The target was an allophanate hydrolase protein from Salinisphaera, possibly a single domain of it: MVTAKTTAFFICGSALSGQPDHHTLGEARFVKAVRTAALYRLYDANDGWHPAIRPAQAGETGIAIPGEVYALSEAQLVALLASEPPDLVRSSVALDNGETITAMLCPQATIDEKGWPDISHYDGWAAYKAAPHNDAGDTMP

The starting design was a 71-residue minibinder: SFKGLSVEEVREVVEKYLPDYRLVQVKDVLGLFDPDGELLFLGNKNIPKQYDEFLKELEELVEREQKRAAQ

Co-folded model of the target and the binder:
Amino acid sequence: MVTAKTTAFFICGSALSGQPDHHTLGEARFVKAVRTAALYRLYDANDGWHPAIRPAQAGETGIAIPGEVYALSEAQLVALLASEPPDLVRSSVALDNGETITAMLCPQATIDEKGWPDISHYDGWAAYKAAPHNDAGDTMP
Amino acid sequence: SFKGLSVEEVREVVEKYLPDYRLVQVKDVLGLFDPDGELLFLGNKNIPKQYDEFLKELEELVEREQKRAAQ
Repeated sequence: MVTAKTTAFFICGSALSGQPDHHTLGEARFVKAVRTAALYRLYDANDGWHPAIRPAQAGETGIAIPGEVYALSEAQLVALLASEPPDLVRSSVALDNGETITAMLCPQATIDEKGWPDISHYDGWAAYKAAPHNDAGDTMP
Repeated sequence: SFKGLSVEEVREVVEKYLPDYRLVQVKDVLGLFDPDGELLFLGNKNIPKQYDEFLKELEELVEREQKRAAQ
């Protein structure tokens, strides 16, 4: 008999504790609150629906994105991936402690094509969603 | 060639050739896990491009595992 194994998965957006889609994690075990290494950029995807993150490029300042780690069973992982927006790709991120962990990233070409705004000046998705909507320069038409 | 296999036939292939692997299905999405619990590839059975790619990856995996087992 093979002992069931879990996948540690980094969540940084709408499925975070206190965010609207947290329920999509179901009974997944919360492991810890973490930050990525300061190697990433954060974008508002689809008018505040979810974040998109990508690695910072050469010459860009990366930020450390706050998030949460969950331990997912095989079925929970398949269910989560089936529910993810189609523009996100399963990949990995470096955490600030040097660990590499599974996470959804978004290709820069997709972000550029969609025109999603860079929100890396906020300390993560939760801070962005909590900010007043009238902040000039974030979503000005 | 595995092109065109039904999900039921995919399950039979995994049971026969990859007994330590696990095929996991949630709704229309299939994922294949290796003996260490790592997800190797997945695809939606109702999206032809994804399912064809899933079947191609499965065929290549079976070929590699059969070659390894013969050594």

The site centred on a helical stretch of the target presenting Glu74, Ala75, Leu77, Val78, Ala79, Leu81 and Ala82, together with Lys5 and Arg90 from loops. The binder met it with three strands and a connecting loop, and every substitution below was in the binder. All structures and effects described here are model predictions, untested by experiment.

The first step, V26L+F33M, was predicted to be strongly deleterious. Val26 on the first strand had rested against target Ala75, Val78 and Ala79, and Phe33 on the second against Glu74, Leu77 and Val78. Both replacements were hydrophobic, yet the variant could not be placed reliably, suggesting that shape mattered at one or both positions.

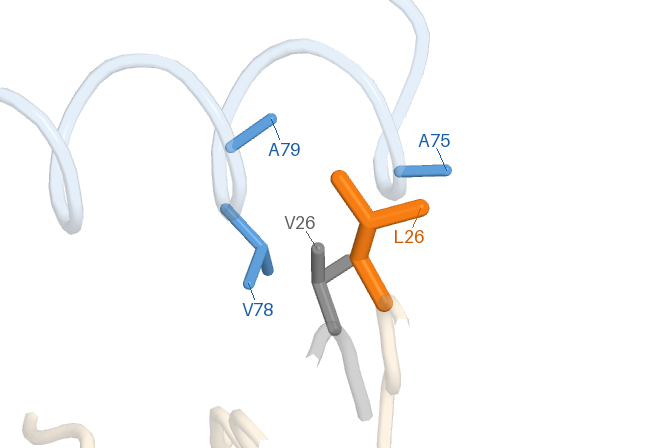
V26L beside target Ala75, Val78 and Ala79, with the old side chain in gray, the new in orange and target residues in blue. Only one of the repeated predictions is pictured each time, with dashes for its possible hydrogen bonds; the discussion ignores those that don't recur across predictions.

V29M+G31V was also far inferior by the score, and its binding mode was uncertain. On the second strand, Val29 had contacted target Val78 and Ala82, while Gly31 only grazed Val78. A branched side chain in place of glycine may have crowded the helix, although the two changes were not separated.

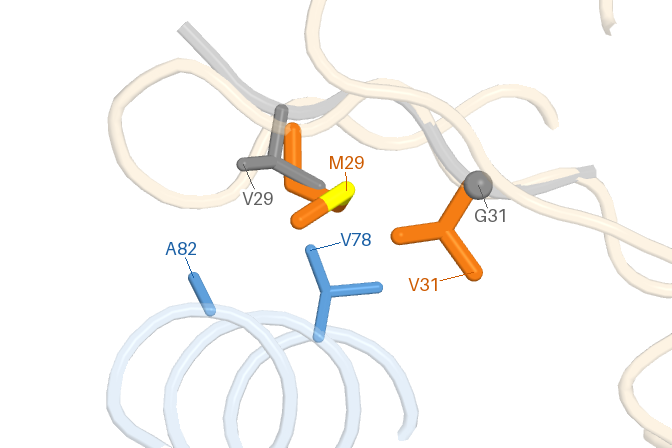
V29M+G31V with target Val78 and Ala82.

L39E was expected to reduce affinity sharply. Leu39, in the loop, had lain against target Leu77 and Arg90. A glutamate might in principle pair with that arginine, but no convincing complex emerged, probably because a charge was a poor replacement for nonpolar contact with Leu77.

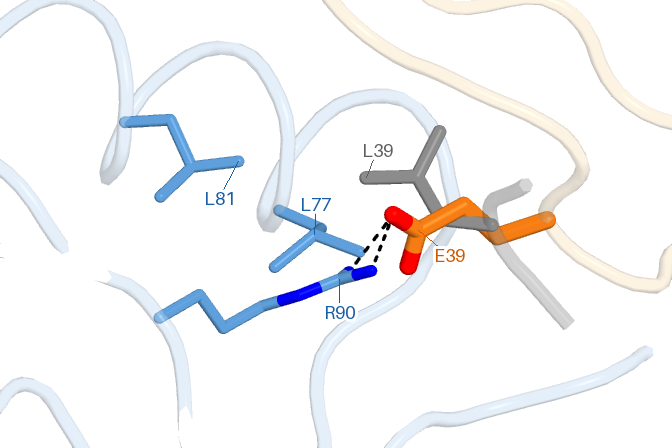
L39E with target Leu77, Leu81 and Arg90.

L39S was predicted to be deleterious, though less severely. The small serine lost target Leu77 and hardly reached Arg90. The binder's neighbouring Leu40 picked up contact with Leu77, which may have partly compensated.

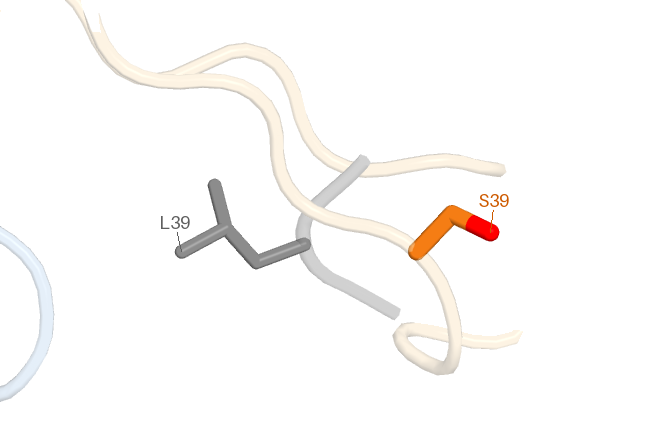
Close-up of the binder's L39S substitution.

With F33H, the design was far inferior by the score. Histidine kept a ring where phenylalanine had covered target Glu74, Leu77 and Val78, but a smaller, more polar one that presumably suited this largely nonpolar patch less well. No dependable pose was found.

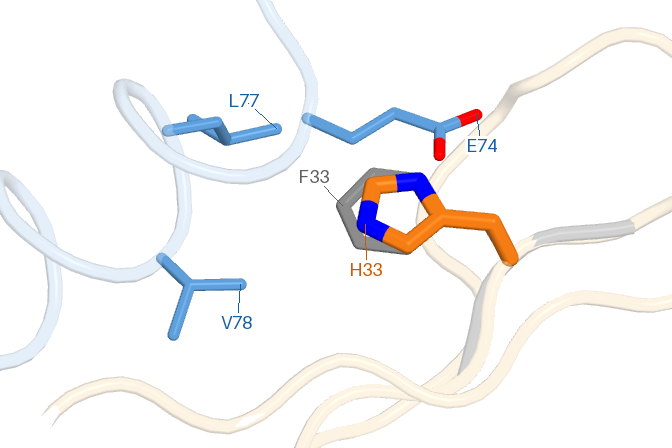
F33H with target Glu74, Leu77 and Val78.

V29M+D36E was predicted to be beneficial and became the running best. Met29 kept valine's contacts with target Val78 and Ala82, using a longer, more flexible side chain. In the loop, Asp36 had made a backbone hydrogen bond to target Lys5, whereas Glu36 merely brushed it. These contacts did not explain the gain, but the tolerance of Met29 here pointed to G31V as the likelier problem earlier.

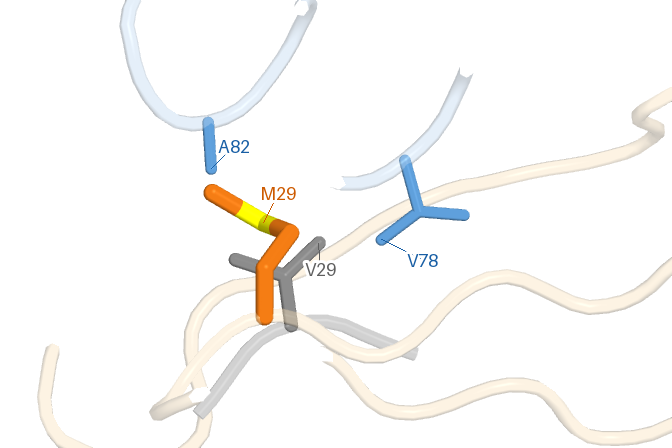
V29M with target Val78 and Ala82.

On this new background, M29L+F33N was expected to reduce affinity greatly, and the binder's position became uncertain. Leucine remained a plausible partner for target Val78 and Ala82, but asparagine put a short polar amide where a phenyl ring had covered Leu77 and Val78. The latter seemed more suspect, given the histidine result.

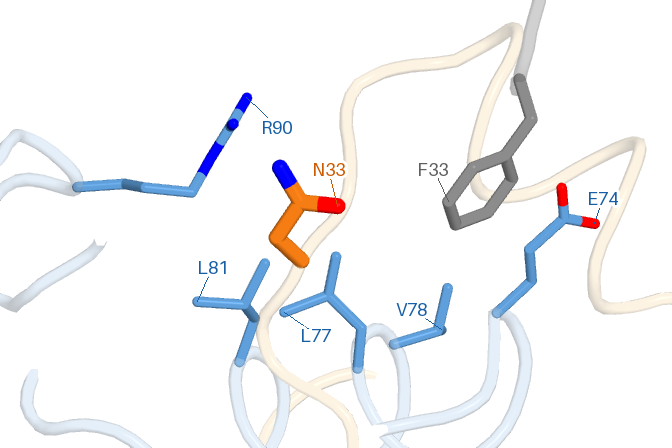
F33N with target Glu74, Leu77, Val78, Leu81 and Arg90.

The next step, R22H+L42M, was superior by the score, and both substitutions were carried forward. On the first strand, His22 replaced arginine's salt bridge to target Glu74 with a hydrogen bond while still lying against that residue. On the third, Met42 contacted Val78 and Leu81 just as leucine had. Neither could be credited alone, but the salt bridge appeared dispensable.

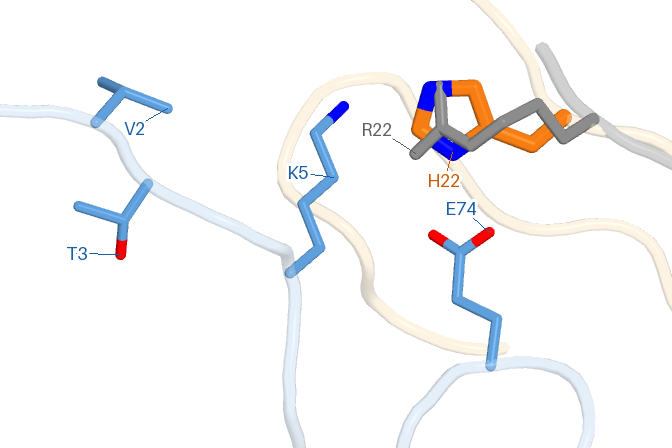
R22H with target Val2, Thr3, Lys5 and Glu74.

M42E was expected to enhance affinity and gave a new running best. Glu42 gave up target Val78, stayed against Leu81 and formed a salt bridge with Arg90. The position seemed to suit a side chain with a nonpolar stem for the leucine and a charged tip for the arginine. Elsewhere, Met29 gained contact with Leu81 and binder Glu38 paired with target Lys5, while backbone hydrogen bonds from Pro35 to Lys5 and Leu39 to Arg90 disappeared.

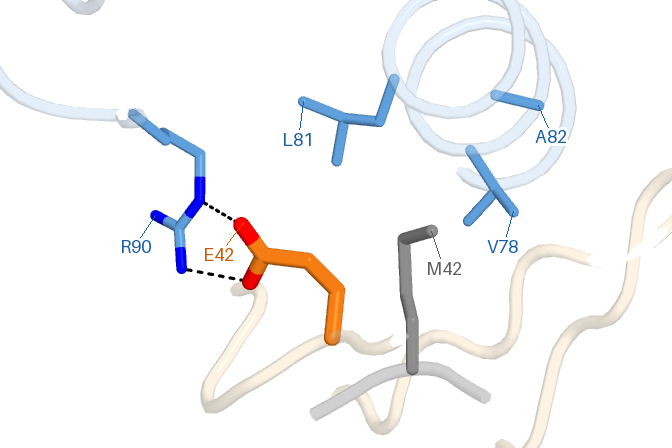
M42E with target Val78, Leu81, Ala82 and Arg90.

V26L+L40E was predicted to be highly deleterious, leaving no well-defined complex. Val26 had been contacting target Val78 and Ala79, while Leu40, on the third strand, had only skimmed Arg90. Leucine may have been too large at 26, or the new charge may have disturbed the binder's own packing.

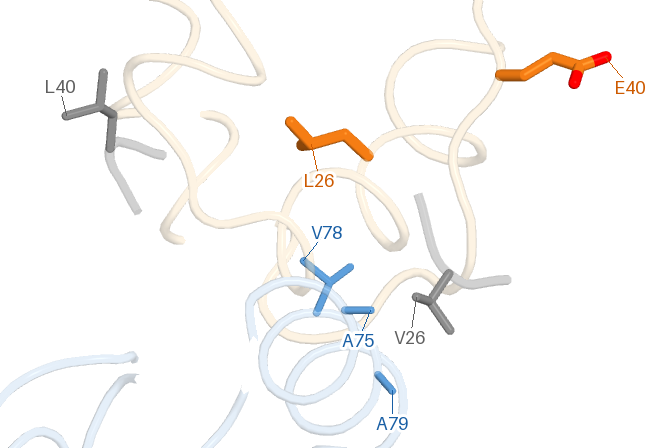
V26L+L40E, with target Ala75, Val78 and Ala79.

V24I+E42L proved far inferior by the score. Ile24, on the first strand, touched the same target residues as valine: Glu74, Ala75 and Val78. Leu42 still met Leu81 but could not pair with Arg90, and Met29 lost its own contact with Leu81. Those losses offered a likely explanation, without clearing the isoleucine.

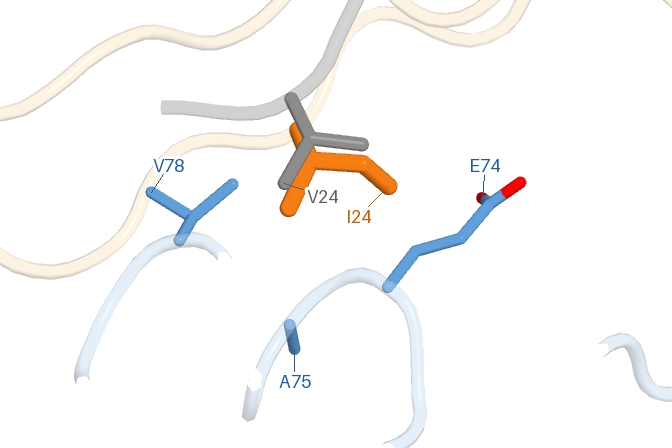
V24I with target Glu74, Ala75 and Val78.

A large drop in affinity was expected for F33K, which yielded no trustworthy pose. Although lysine could conceivably pair with target Glu74, its slender, charged side chain probably could not replace the ring's coverage of Leu77 and Val78.

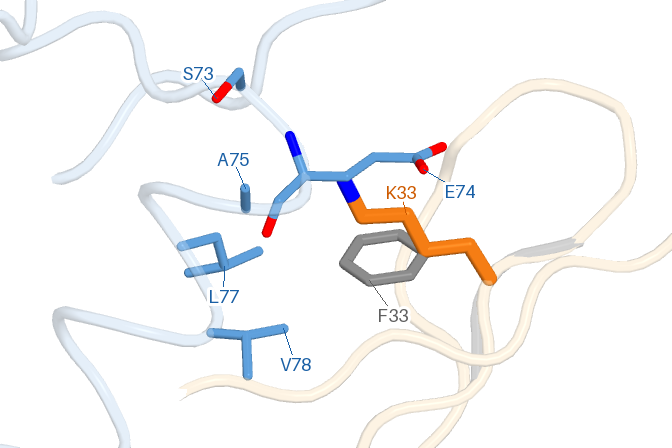
F33K with target Ser73, Glu74, Ala75, Leu77 and Val78.

F41L+E42T was predicted to be strongly deleterious. Phe41, on the third strand, had made only glancing contact with target Arg90, and Leu41 made no consistent contact with the target. The short, neutral Thr42 lost the Arg90 salt bridge and scarcely reached Leu81, removing most of what glutamate had supplied.

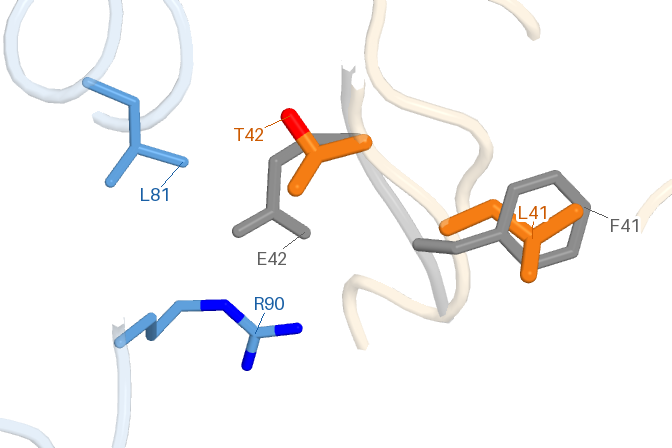
F41L+E42T with target Leu81 and Arg90.

For E36K+E42L, the result was far inferior by the score. Lys36 stayed at the fringe of target Lys5, though now with a like charge. Leu42 again kept Leu81 but forfeited the Arg90 salt bridge, and Met29 again lost Leu81. Leu39 regained its backbone hydrogen bond to Arg90, evidently not enough to compensate. The repeated pattern strengthened the case for Glu42.

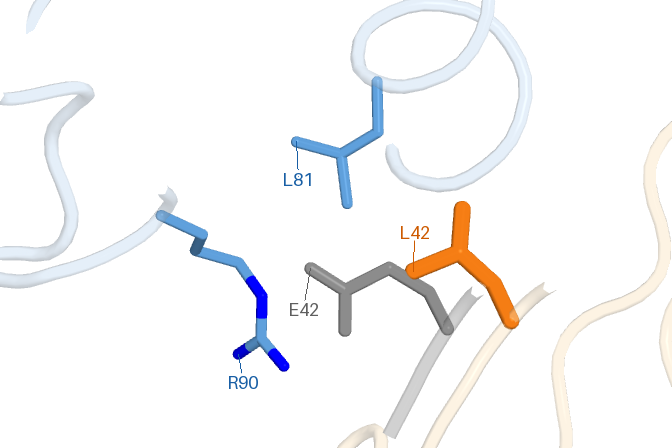
E42L with target Leu81 and Arg90.

F33K+L39I was expected to reduce affinity substantially, with no reliable placement of the binder. Both side chains that had contacted target Leu77 changed at once. Since F33K alone had been very damaging in the prediction, little could be learned about isoleucine at 39.

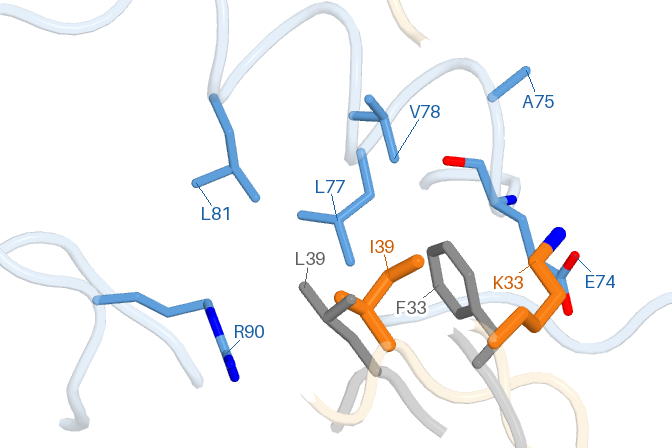
F33K+L39I with target Glu74, Ala75, Leu77, Val78, Leu81 and Arg90.

F33Y was predicted to be severely deleterious and left the pose unresolved. Tyrosine added only a hydroxyl to the ring that had covered target Glu74, Leu77 and Val78. The position may therefore have lacked either room for that group or a partner to hydrogen-bond with it.

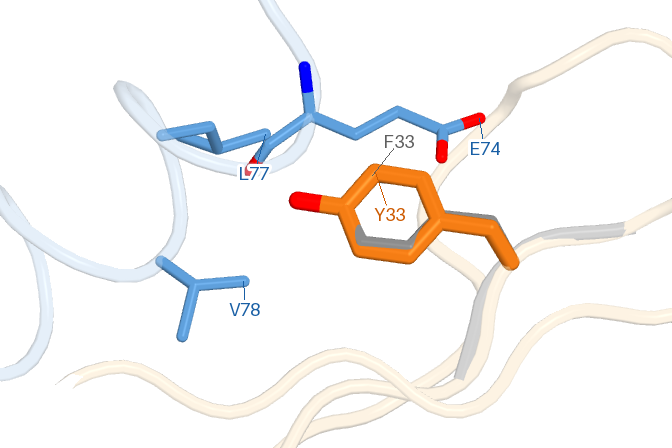
F33Y with target Glu74, Leu77 and Val78.

M29P+F33N was far inferior by the score, and the model settled on no clear binding mode. Met29 had spanned target Val78, Leu81 and Ala82. Proline has less reach and lacks the backbone NH used in strand pairing, while asparagine again removed the ring at 33. Either could have been enough.

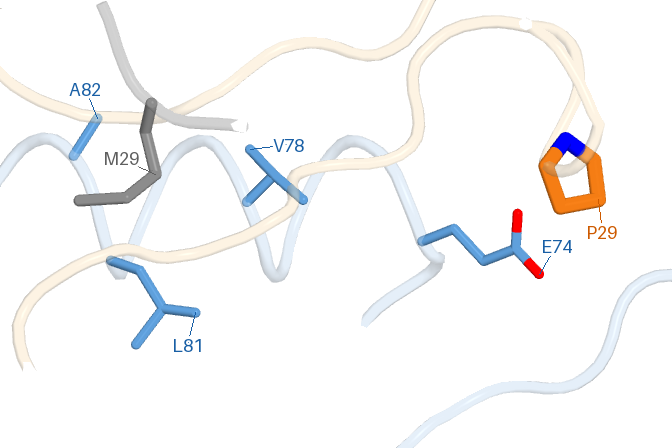
M29P with target Glu74, Val78, Leu81 and Ala82.

V26T+L40E was expected to reduce affinity markedly, again without a credible pose. Threonine kept valine's shape but brought a hydroxyl towards the nonpolar target Val78 and Ala79. Glutamate replaced Leu40 at the margin of Arg90, as in V26L+L40E, so it could have been a shared cause; neither position was changed alone.

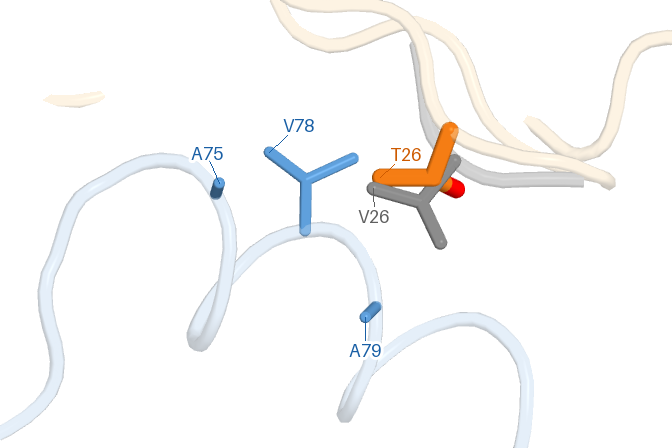
V26T with target Ala75, Val78 and Ala79.

The best design overall came from the M42E step and carried R22H+V29M+D36E+L42E relative to the start. It was far superior to the starting design by the score, with a confidently predicted interface: SFKGLSVEEVREVVEKYLPDYHLVQVKDMLGLFDPEGELLFEGNKNIPKQYDEFLKELEELVEREQKRAAQ

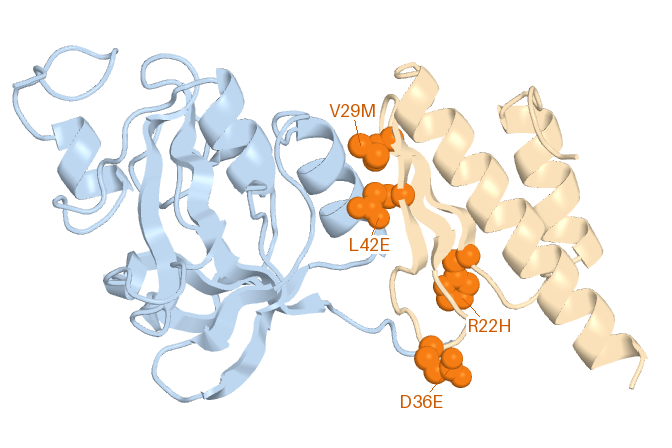
The final complex, with the target in pale blue, the binder in pale orange and side chains that differ from the start as orange spheres.

The predictions favored a close-fitting hydrophobic surface over the target helix around Val78, with polar partners at its edges. Binder Phe33, over Glu74, Leu77 and Val78, was the clearest requirement, since histidine, lysine and even tyrosine each failed on their own. Leu39, against Leu77 and Arg90, was preferred to serine or glutamate. Valines at 24 and 26 and methionine at 29 completed the nonpolar face, although their alternatives were tried only alongside other changes.

At the edges, the predictions favored glutamate at 42, lying along target Leu81 and pairing with Arg90. His22 hydrogen-bonded to target Glu74, and Glu38 paired with Lys5. The changes to avoid were polar or charged groups at 33 and 39 and loss of the acid at 42, and, less certainly, added bulk at 26 or 31 and glutamate at 40. A nearby opposite charge was not enough to justify a charged side chain: the favored glutamate at 42 gained its salt bridge while keeping a nonpolar contact.